# Interface edits in a minibinder against ubiquitin-related modifier 1

Target, ubiquitin-related modifier 1 from Sordariales: MAPEPETMPISVDFLGGLDTLFSNKTSHTISLPLLNPSDSSPANVGFLISYLVKHHLKHPRTEFFVQDDGHLTPGILVLINEADWELEGEEECELKAGDKVVFVSTMHGG

Starting minibinder, 89 residues: SEEEEEKEKREQGMEHLLKRLKDLIKIYEIFKKLSKEQRNIFRGAVLRRIDYIEKKIKRDFKDDPELYKKFKEELEERKKIFEELIKEE

Co-folded model of the target and the binder:
């Protein structure tokens, strides 16, 4: 078994029904590796998404969160520390310890 | 032409920004499951996007009175909705 990589805490909230995909829990603290193991680059939001899918997604209908190519399903908004990720570089936005990330489905229904 | 393509991109970009603002406001409106911290995060996101849109309208559409007016009115409508939501808190 390989040694565990160094990690940092990332707060992740799932809203708009996405919490049902993640153990019916709205708020999570994710121990995110500092580096993406695939290329040793600093962890960014894209890496967080793949990490969440691999280790935290607890629902057979994965298409409610990610498409087959690994990108977020359309209609999901992402906030990084009070900013829409669209203004912060989206998947390429680098994460730091203590960052807060919110995923929100904008699908209707409540 | 390149000039027409640039104008179309600016218009489409603004339509996207306004749609995204509407989505953020809608999420804030349906905040039954939001904690105080989460509500503050979305409030910040709404306010930052409003400021960004105001500046971008002035920059990108100052020489196009028709689109300037269109987008200014759409922004003001969304600001009014958000102001009413904050007022009820």
């Amino acid at each position: 078994m390989a040694p565990e990589p160094e990690t940092m805490p990332i707060s992740v909230d799932f809203l708009g029904g996405l919490d049902t995909l993640f153990s019916n829990k709205t708020s999570h603290t994710i121990s995110l590796p500092l580096l993406n193991p695939s290329d040793s680059s600093p962890a960014n939001v894209g890496f967080l998404i793949s990490y969440l899918v691999k280790h935290h997604l607890k629902h057979p209908r994965t298409e409610f969160f990610v498409q087959d190519d690994g990108h977020l399903t359309p209609g999901i908004l992402v906030l990084i520390n009070e900013a829409d990720w669209e203004l912060e570089g989206e998947e390429e936005c680098e994460l730091k310890a203590g960052d807060k990330v919110v995923f929100v489905s904008t699908m209707h229904g409540g | 032409s390149e000039e027409e393509e640039e104008k179309e991109k600016r218009e489409q970009g603004m339509e996207h920004l306004l749609k995204r603002l509407k989505d953020l406001i809608k999420i804030y409106e349906i905040f039954k499951k939001l904690s105080k911290e989460q509500r503050n995060i979305f409030r910040g996101a709404v306010l930052r996007r409003i400021d960004y849109i105001e500046k971008k309208i002035k920059r990108d559409f100052k020489d196009d009175p028709e689109l300037y007016k269109k987008f200014k009115e759409e922004l003001e409508e969304r600001k009014k909705i958000f102001e009413e939501l904050i007022k009820e808190e």

All structures and binding changes were computed by a model of each complex, and none was measured.

The target site centred on hydrophobic strand residues Leu15, Leu77, Leu79, Val102 and Val104. Asp13 and Lys100 bordered one side, while an acidic loop and helix carrying Glu82, Asp84, Glu86 and Leu87 bordered the other. The binder faced this surface with its first two helices. Each mutant was made from, and compared with, the best design so far, called the parent sequence.

## The Asp13 and Lys100 edge

Gln38His replaced a second-helix glutamine that hydrogen-bonded to target Asp13. The mutant was predicted to bind much better and became the parent sequence. His38 kept the hydrogen bond and also lay against target Leu15, suggesting that its ring suited the boundary between polar and hydrophobic surface.

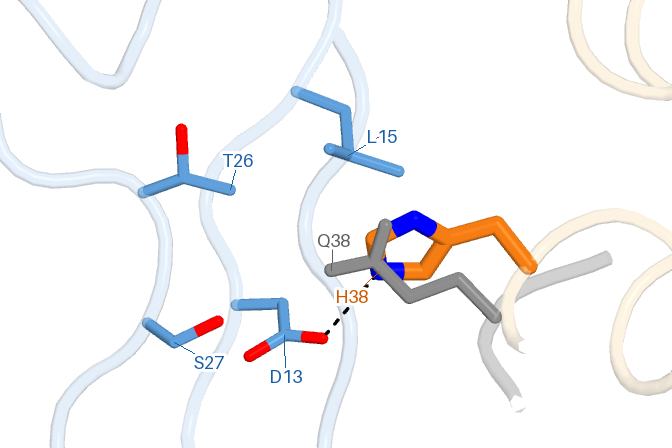
Gln38His beside target Asp13, Leu15 and Thr26, with the old side chain gray, the new one orange and target residues blue. Each close-up shows one of several predicted models, with close polar atoms joined by dashes; the description keeps to bonds found in a majority of the models.

Glu37Leu/His38Phe changed that histidine and its neighbour, which formed a salt bridge with target Lys100 but sat near the like-charged Asp13. The pair was expected to reduce affinity sharply. Leu37 made no lasting contact, and Phe38 touched target Asp13, Leu15 and Thr26 without a hydrogen bond. The added packing apparently could not replace the lost polar interactions.

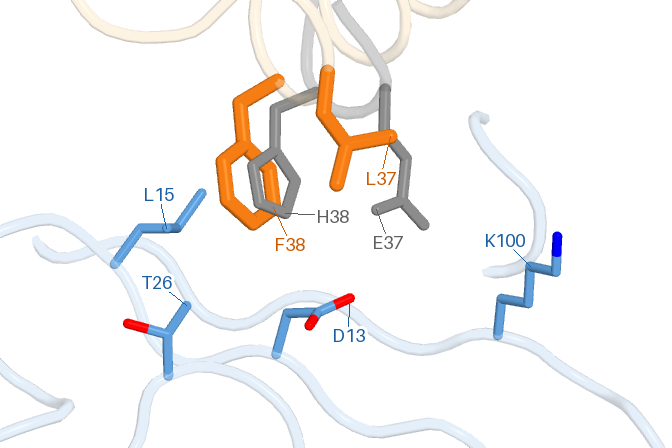
Glu37Leu/His38Phe near target Asp13, Leu15, Thr26 and Lys100.

## The Glu82 loop and its surroundings

In His16Val/Arg48Lys, the original histidine hydrogen-bonded to target Glu86, and the arginine to the backbone of target Glu82. Predicted binding was greatly diminished. Val16 lost touch with the target, while Lys48 bonded to the backbone of target Asn81 instead. Losing the Glu86 bond may have mattered, but the edits were not separated.

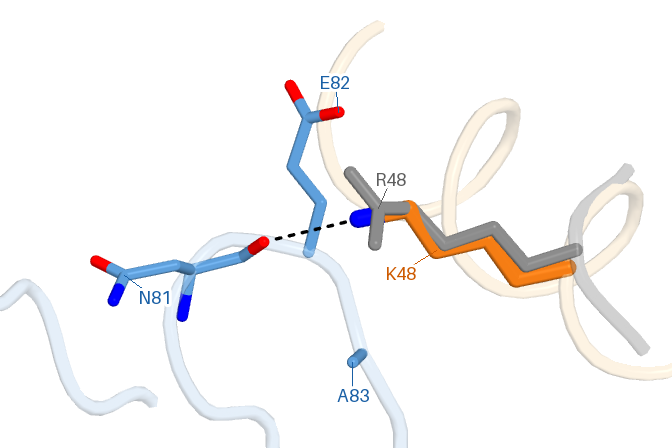
Arg48Lys beside target Asn81, Glu82 and Ala83.

Phe31Leu/Arg48Tyr replaced the same arginine and a first-helix ring resting on target Leu15. This mutant was predicted to bind far worse. Tyr48 reached target Ala83, Leu87 and Glu88 but gave up the Glu82 backbone bond, and Leu31 seemed too short to cover Leu15. Either loss could have been responsible.

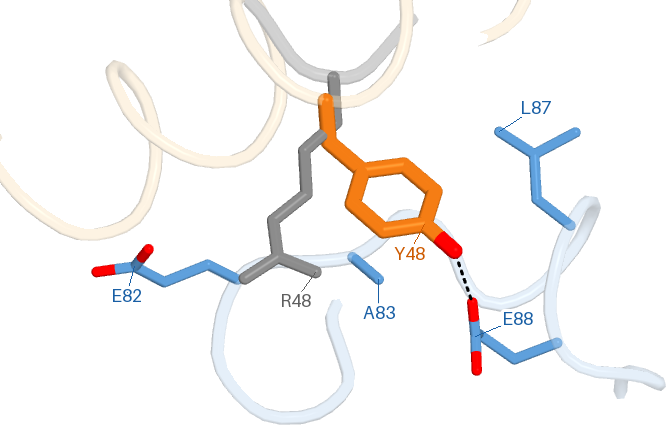
Arg48Tyr among target Glu82, Ala83, Leu87 and Glu88.

Glu37Asp/Ile41Tyr altered two second-helix residues that contacted target Lys100. It was expected to reduce affinity and was not kept. Tyr41 hydrogen-bonded to the target backbone at Leu79, Asn81, Glu82 and Lys100, but Asp37 lost the salt bridge, and binder Ala45 and Arg48 lost their bonds to the Glu82 backbone. The bulky ring may have gained its contacts by disturbing the loop's fit.

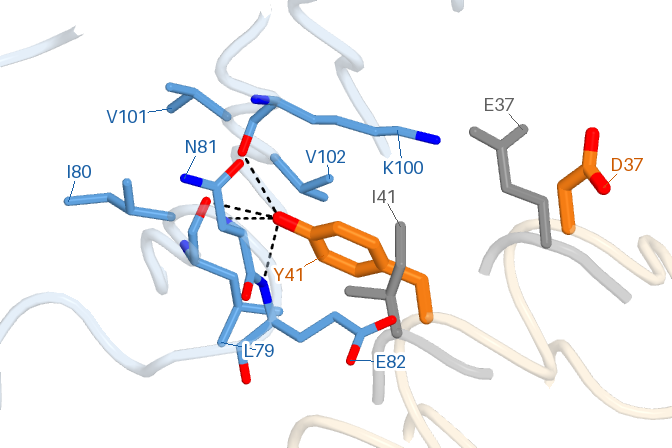
Glu37Asp/Ile41Tyr near target Leu79, Asn81, Glu82 and Lys100.

## The surface around Asp84 and Leu87

His38Gln/Arg49Gln reverted the histidine at target Asp13 and replaced a second-helix arginine that formed salt bridges with target Asp84 and Glu86. The combination was predicted to diminish binding severely. Gln38 only grazed target Leu15, and Gln49 only brushed Asp84 and Leu87. Given the earlier effect of His38, the reversion could explain much of the decline.

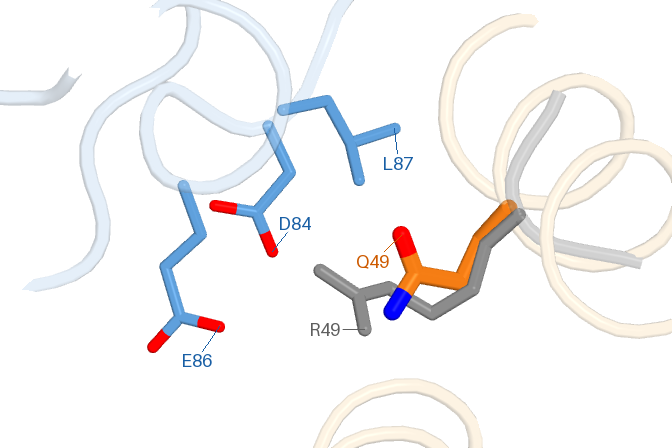
Arg49Gln facing target Asp84, Glu86 and Leu87.

Asp23Leu/Arg49Met changed that arginine along with a first-helix aspartate that had no stable target contact. It was expected to enhance affinity and became the parent sequence, retaining His38. Leu23 met target Leu77, Met49 lay against Asp84 and Leu87, and binder Arg20 gained a salt bridge to Glu86. Wider hydrophobic coverage, with Arg20 pairing the acids, probably outweighed the loss of Arg49, although neither edit was tested alone.

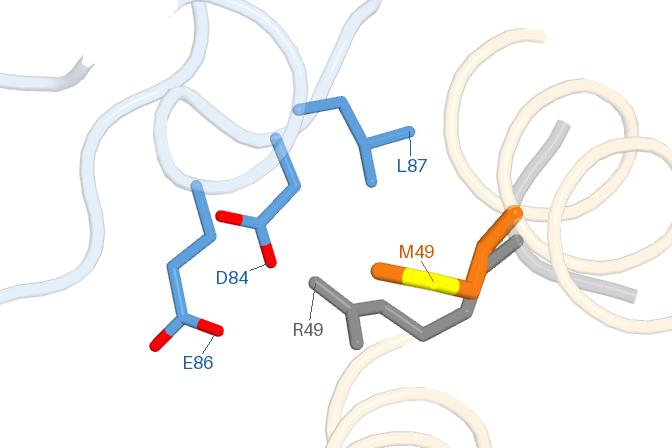
Arg49Met facing target Asp84, Glu86 and Leu87.

## The hydrophobic strands and their acidic rim

Phe42Trp/Arg48Lys enlarged a second-helix ring seated on target Leu15, Leu79 and Val104, and replaced an arginine now paired with target Glu88. The mutant was predicted to bind much worse. Trp42 traded target Leu15 for Leu77, and Lys48 again bonded to the Asn81 backbone. The larger ring may have fitted poorly, but Arg48Lys had also appeared in an earlier losing pair.

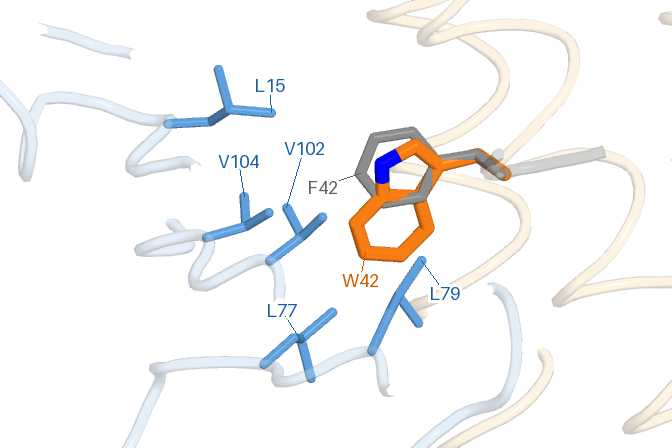
Phe42Trp over target Leu15, Leu77, Leu79 and Val104.

Arg20Thr/Phe42Lys replaced that phenylalanine and the first-helix arginine bridging target Asp84 and Glu86. A large reduction in affinity was expected. The binder could not be placed reliably, so its new contacts were unknown. Removing salt bridges and putting a charge on hydrophobic surface were both plausible causes.

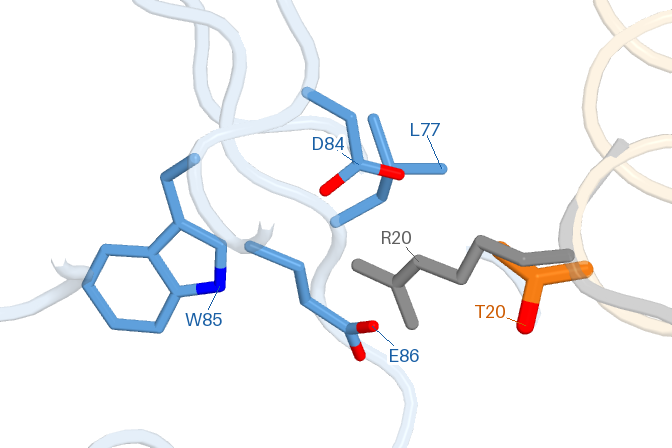
Arg20Thr, overlaid on the parent's pose, near target Leu77, Asp84 and Glu86.

Ala45Leu enlarged a second-helix residue that touched target Leu79 and shared a backbone-to-backbone hydrogen bond with Glu82. This single edit was predicted to diminish binding greatly. Leu45 contacted target Leu79, Ala83 and Asp84, but the backbone bond disappeared, as did the contacts of binder Leu23, Glu37 and His38 with Leu77, Lys100 and Asp13, respectively. The extra bulk probably wedged the surfaces apart.

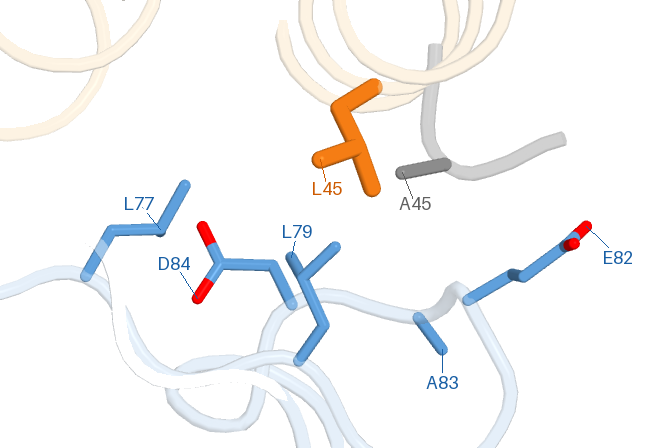
Ala45Leu beside target Leu79, Glu82, Ala83 and Asp84.

His16Gln/Arg20His changed the histidine bonded to target Glu86 and the arginine paired with Asp84 and Glu86. Predicted binding was far worse. Gln16 made no persistent contact, and His20 merely rested against Glu86. A shorter, mostly neutral histidine was probably a poor substitute for arginine at this acidic patch, though the loss of His16 may also have contributed.

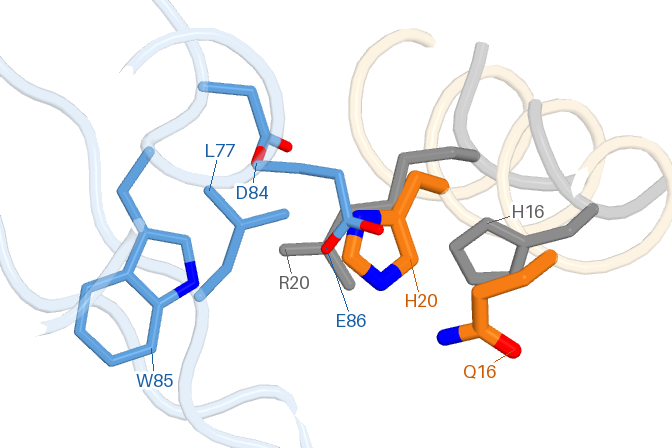
His16Gln/Arg20His near target Leu77, Asp84 and Glu86.

Phe42His/Tyr52Met replaced the ring on target Leu15, Leu79 and Val104 and a second-helix tyrosine on Leu87. Expected affinity was about the same, and the parent sequence stood. His42 kept only Leu79, Met52 kept Leu87, and binder Leu34 picked up Leu15. That may have compensated, but the contacts did not fully explain the tolerance.

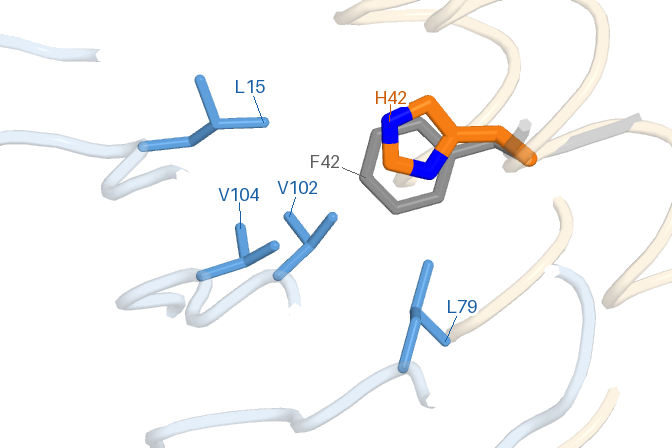
Phe42His over target Leu15, Leu79, Val102 and Val104.

Leu24Tyr altered a first-helix residue touching target Leu77. It left predicted binding essentially unchanged and was not carried forward. Tyr24 added contact with target Leu79 and a hydrogen bond to Asp84, gains perhaps offset as binder Met49 left Leu87 and Arg48 left Glu88.

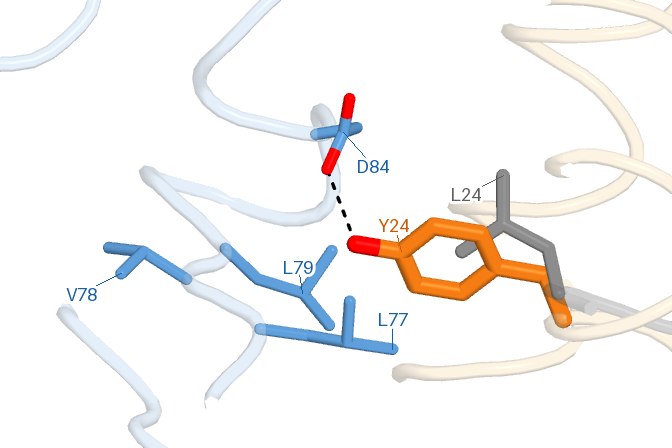
Leu24Tyr beside target Leu77, Leu79 and Asp84.

## The second helix opposite Lys100 and Glu82

Glu37Tyr/Gly44Ser replaced the glutamate between target Asp13 and Lys100 and a glycine that scarcely reached Glu82. The pair was predicted to boost binding and became the parent sequence. Ser44 hydrogen-bonded to Glu82, whereas Tyr37 only skimmed Asp13 and Lys100. The new bond, relief of repulsion from Asp13, or both may have helped.

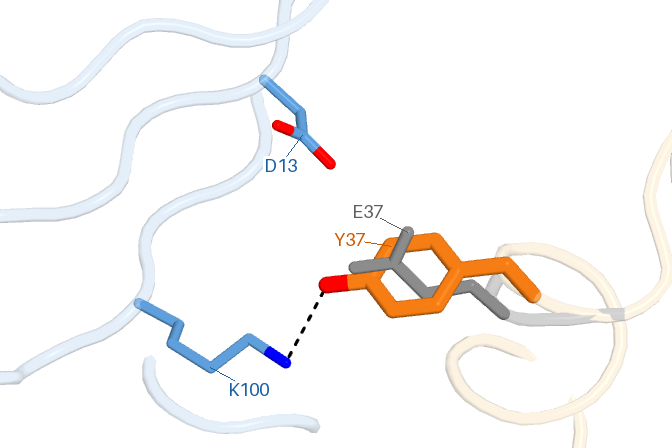
Glu37Tyr near target Asp13 and Lys100.

Tyr37Phe/Phe42Arg changed that lightly engaged tyrosine and the phenylalanine on the target's hydrophobic strands. It was expected to reduce affinity steeply. Neither new residue held a contact. The likelier cause was Arg42, whose charge would be costly to bury against leucine and valine.

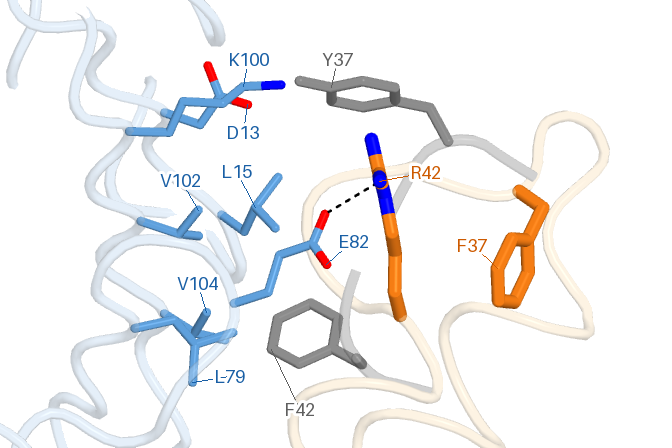
Tyr37Phe/Phe42Arg near target Asp13, Leu15, Leu79, Lys100 and Val104.

Tyr37Asn changed only the tyrosine skirting target Asp13 and Lys100. The mutant was predicted to bind about as well as the parent sequence, which was retained. Asn37 had no consistent contact, suggesting that the ring itself had contributed little.

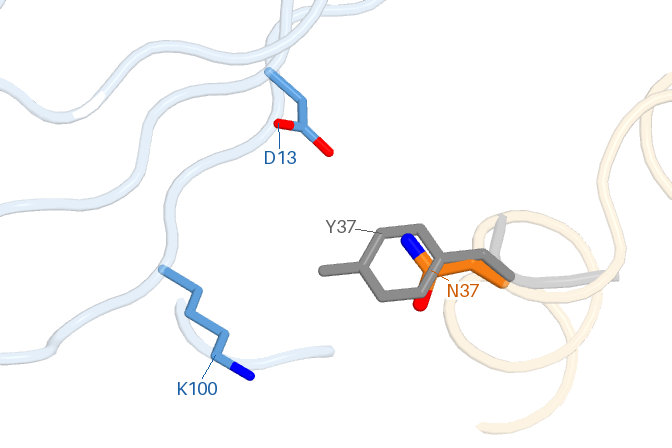
Tyr37Asn near target Asp13 and Lys100.

## The whole interface

The best design carried Asp23Leu/Glu37Tyr/Gln38His/Gly44Ser/Arg49Met. It had a confidently modelled interface and was predicted to bind far better than the starting design.

Its sequence: SEEEEEKEKREQGMEHLLKRLKLLIKIYEIFKKLSKYHRNIFRSAVLRMIDYIEKKIKRDFKDDPELYKKFKEELEERKKIFEELIKEE

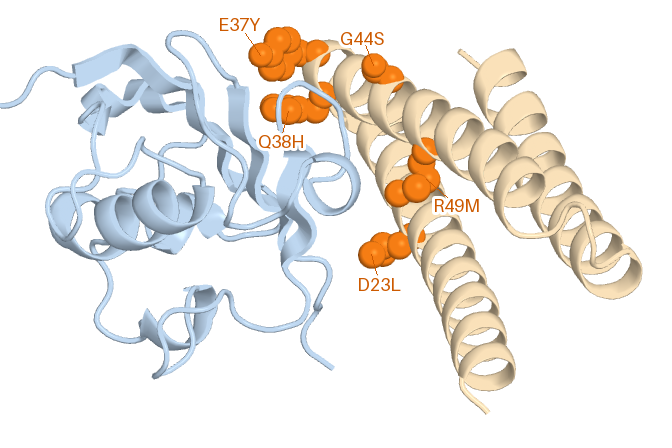
The final complex, with the target pale blue, the binder pale orange and side chains that differ from the start as orange spheres.

The predictions favored hydrophobic cover for the target's strands, supplied by binder Leu23, Leu24, Ile27, Phe31 and Phe42, with Met49 and Tyr52 on target Leu87. Around this centre they favored polar partners for the target's acids: binder His38 for Asp13, Ser44 for Glu82, Arg20 for Asp84 and Glu86, and His16 for Glu86, with Arg48 along the loop backbone. Single edits gave the clearest support to histidine at binder position 38 and a small residue at 45, while position 37 needed no direct contact.

The predictions disfavored bulk at binder position 45 and, on the less certain evidence of paired edits, positive charge or tryptophan at 42 and replacement of His16, Arg20, Phe31 or Arg48. Extra contacts did not reliably improve predicted binding, particularly when they came at the expense of existing hydrogen bonds.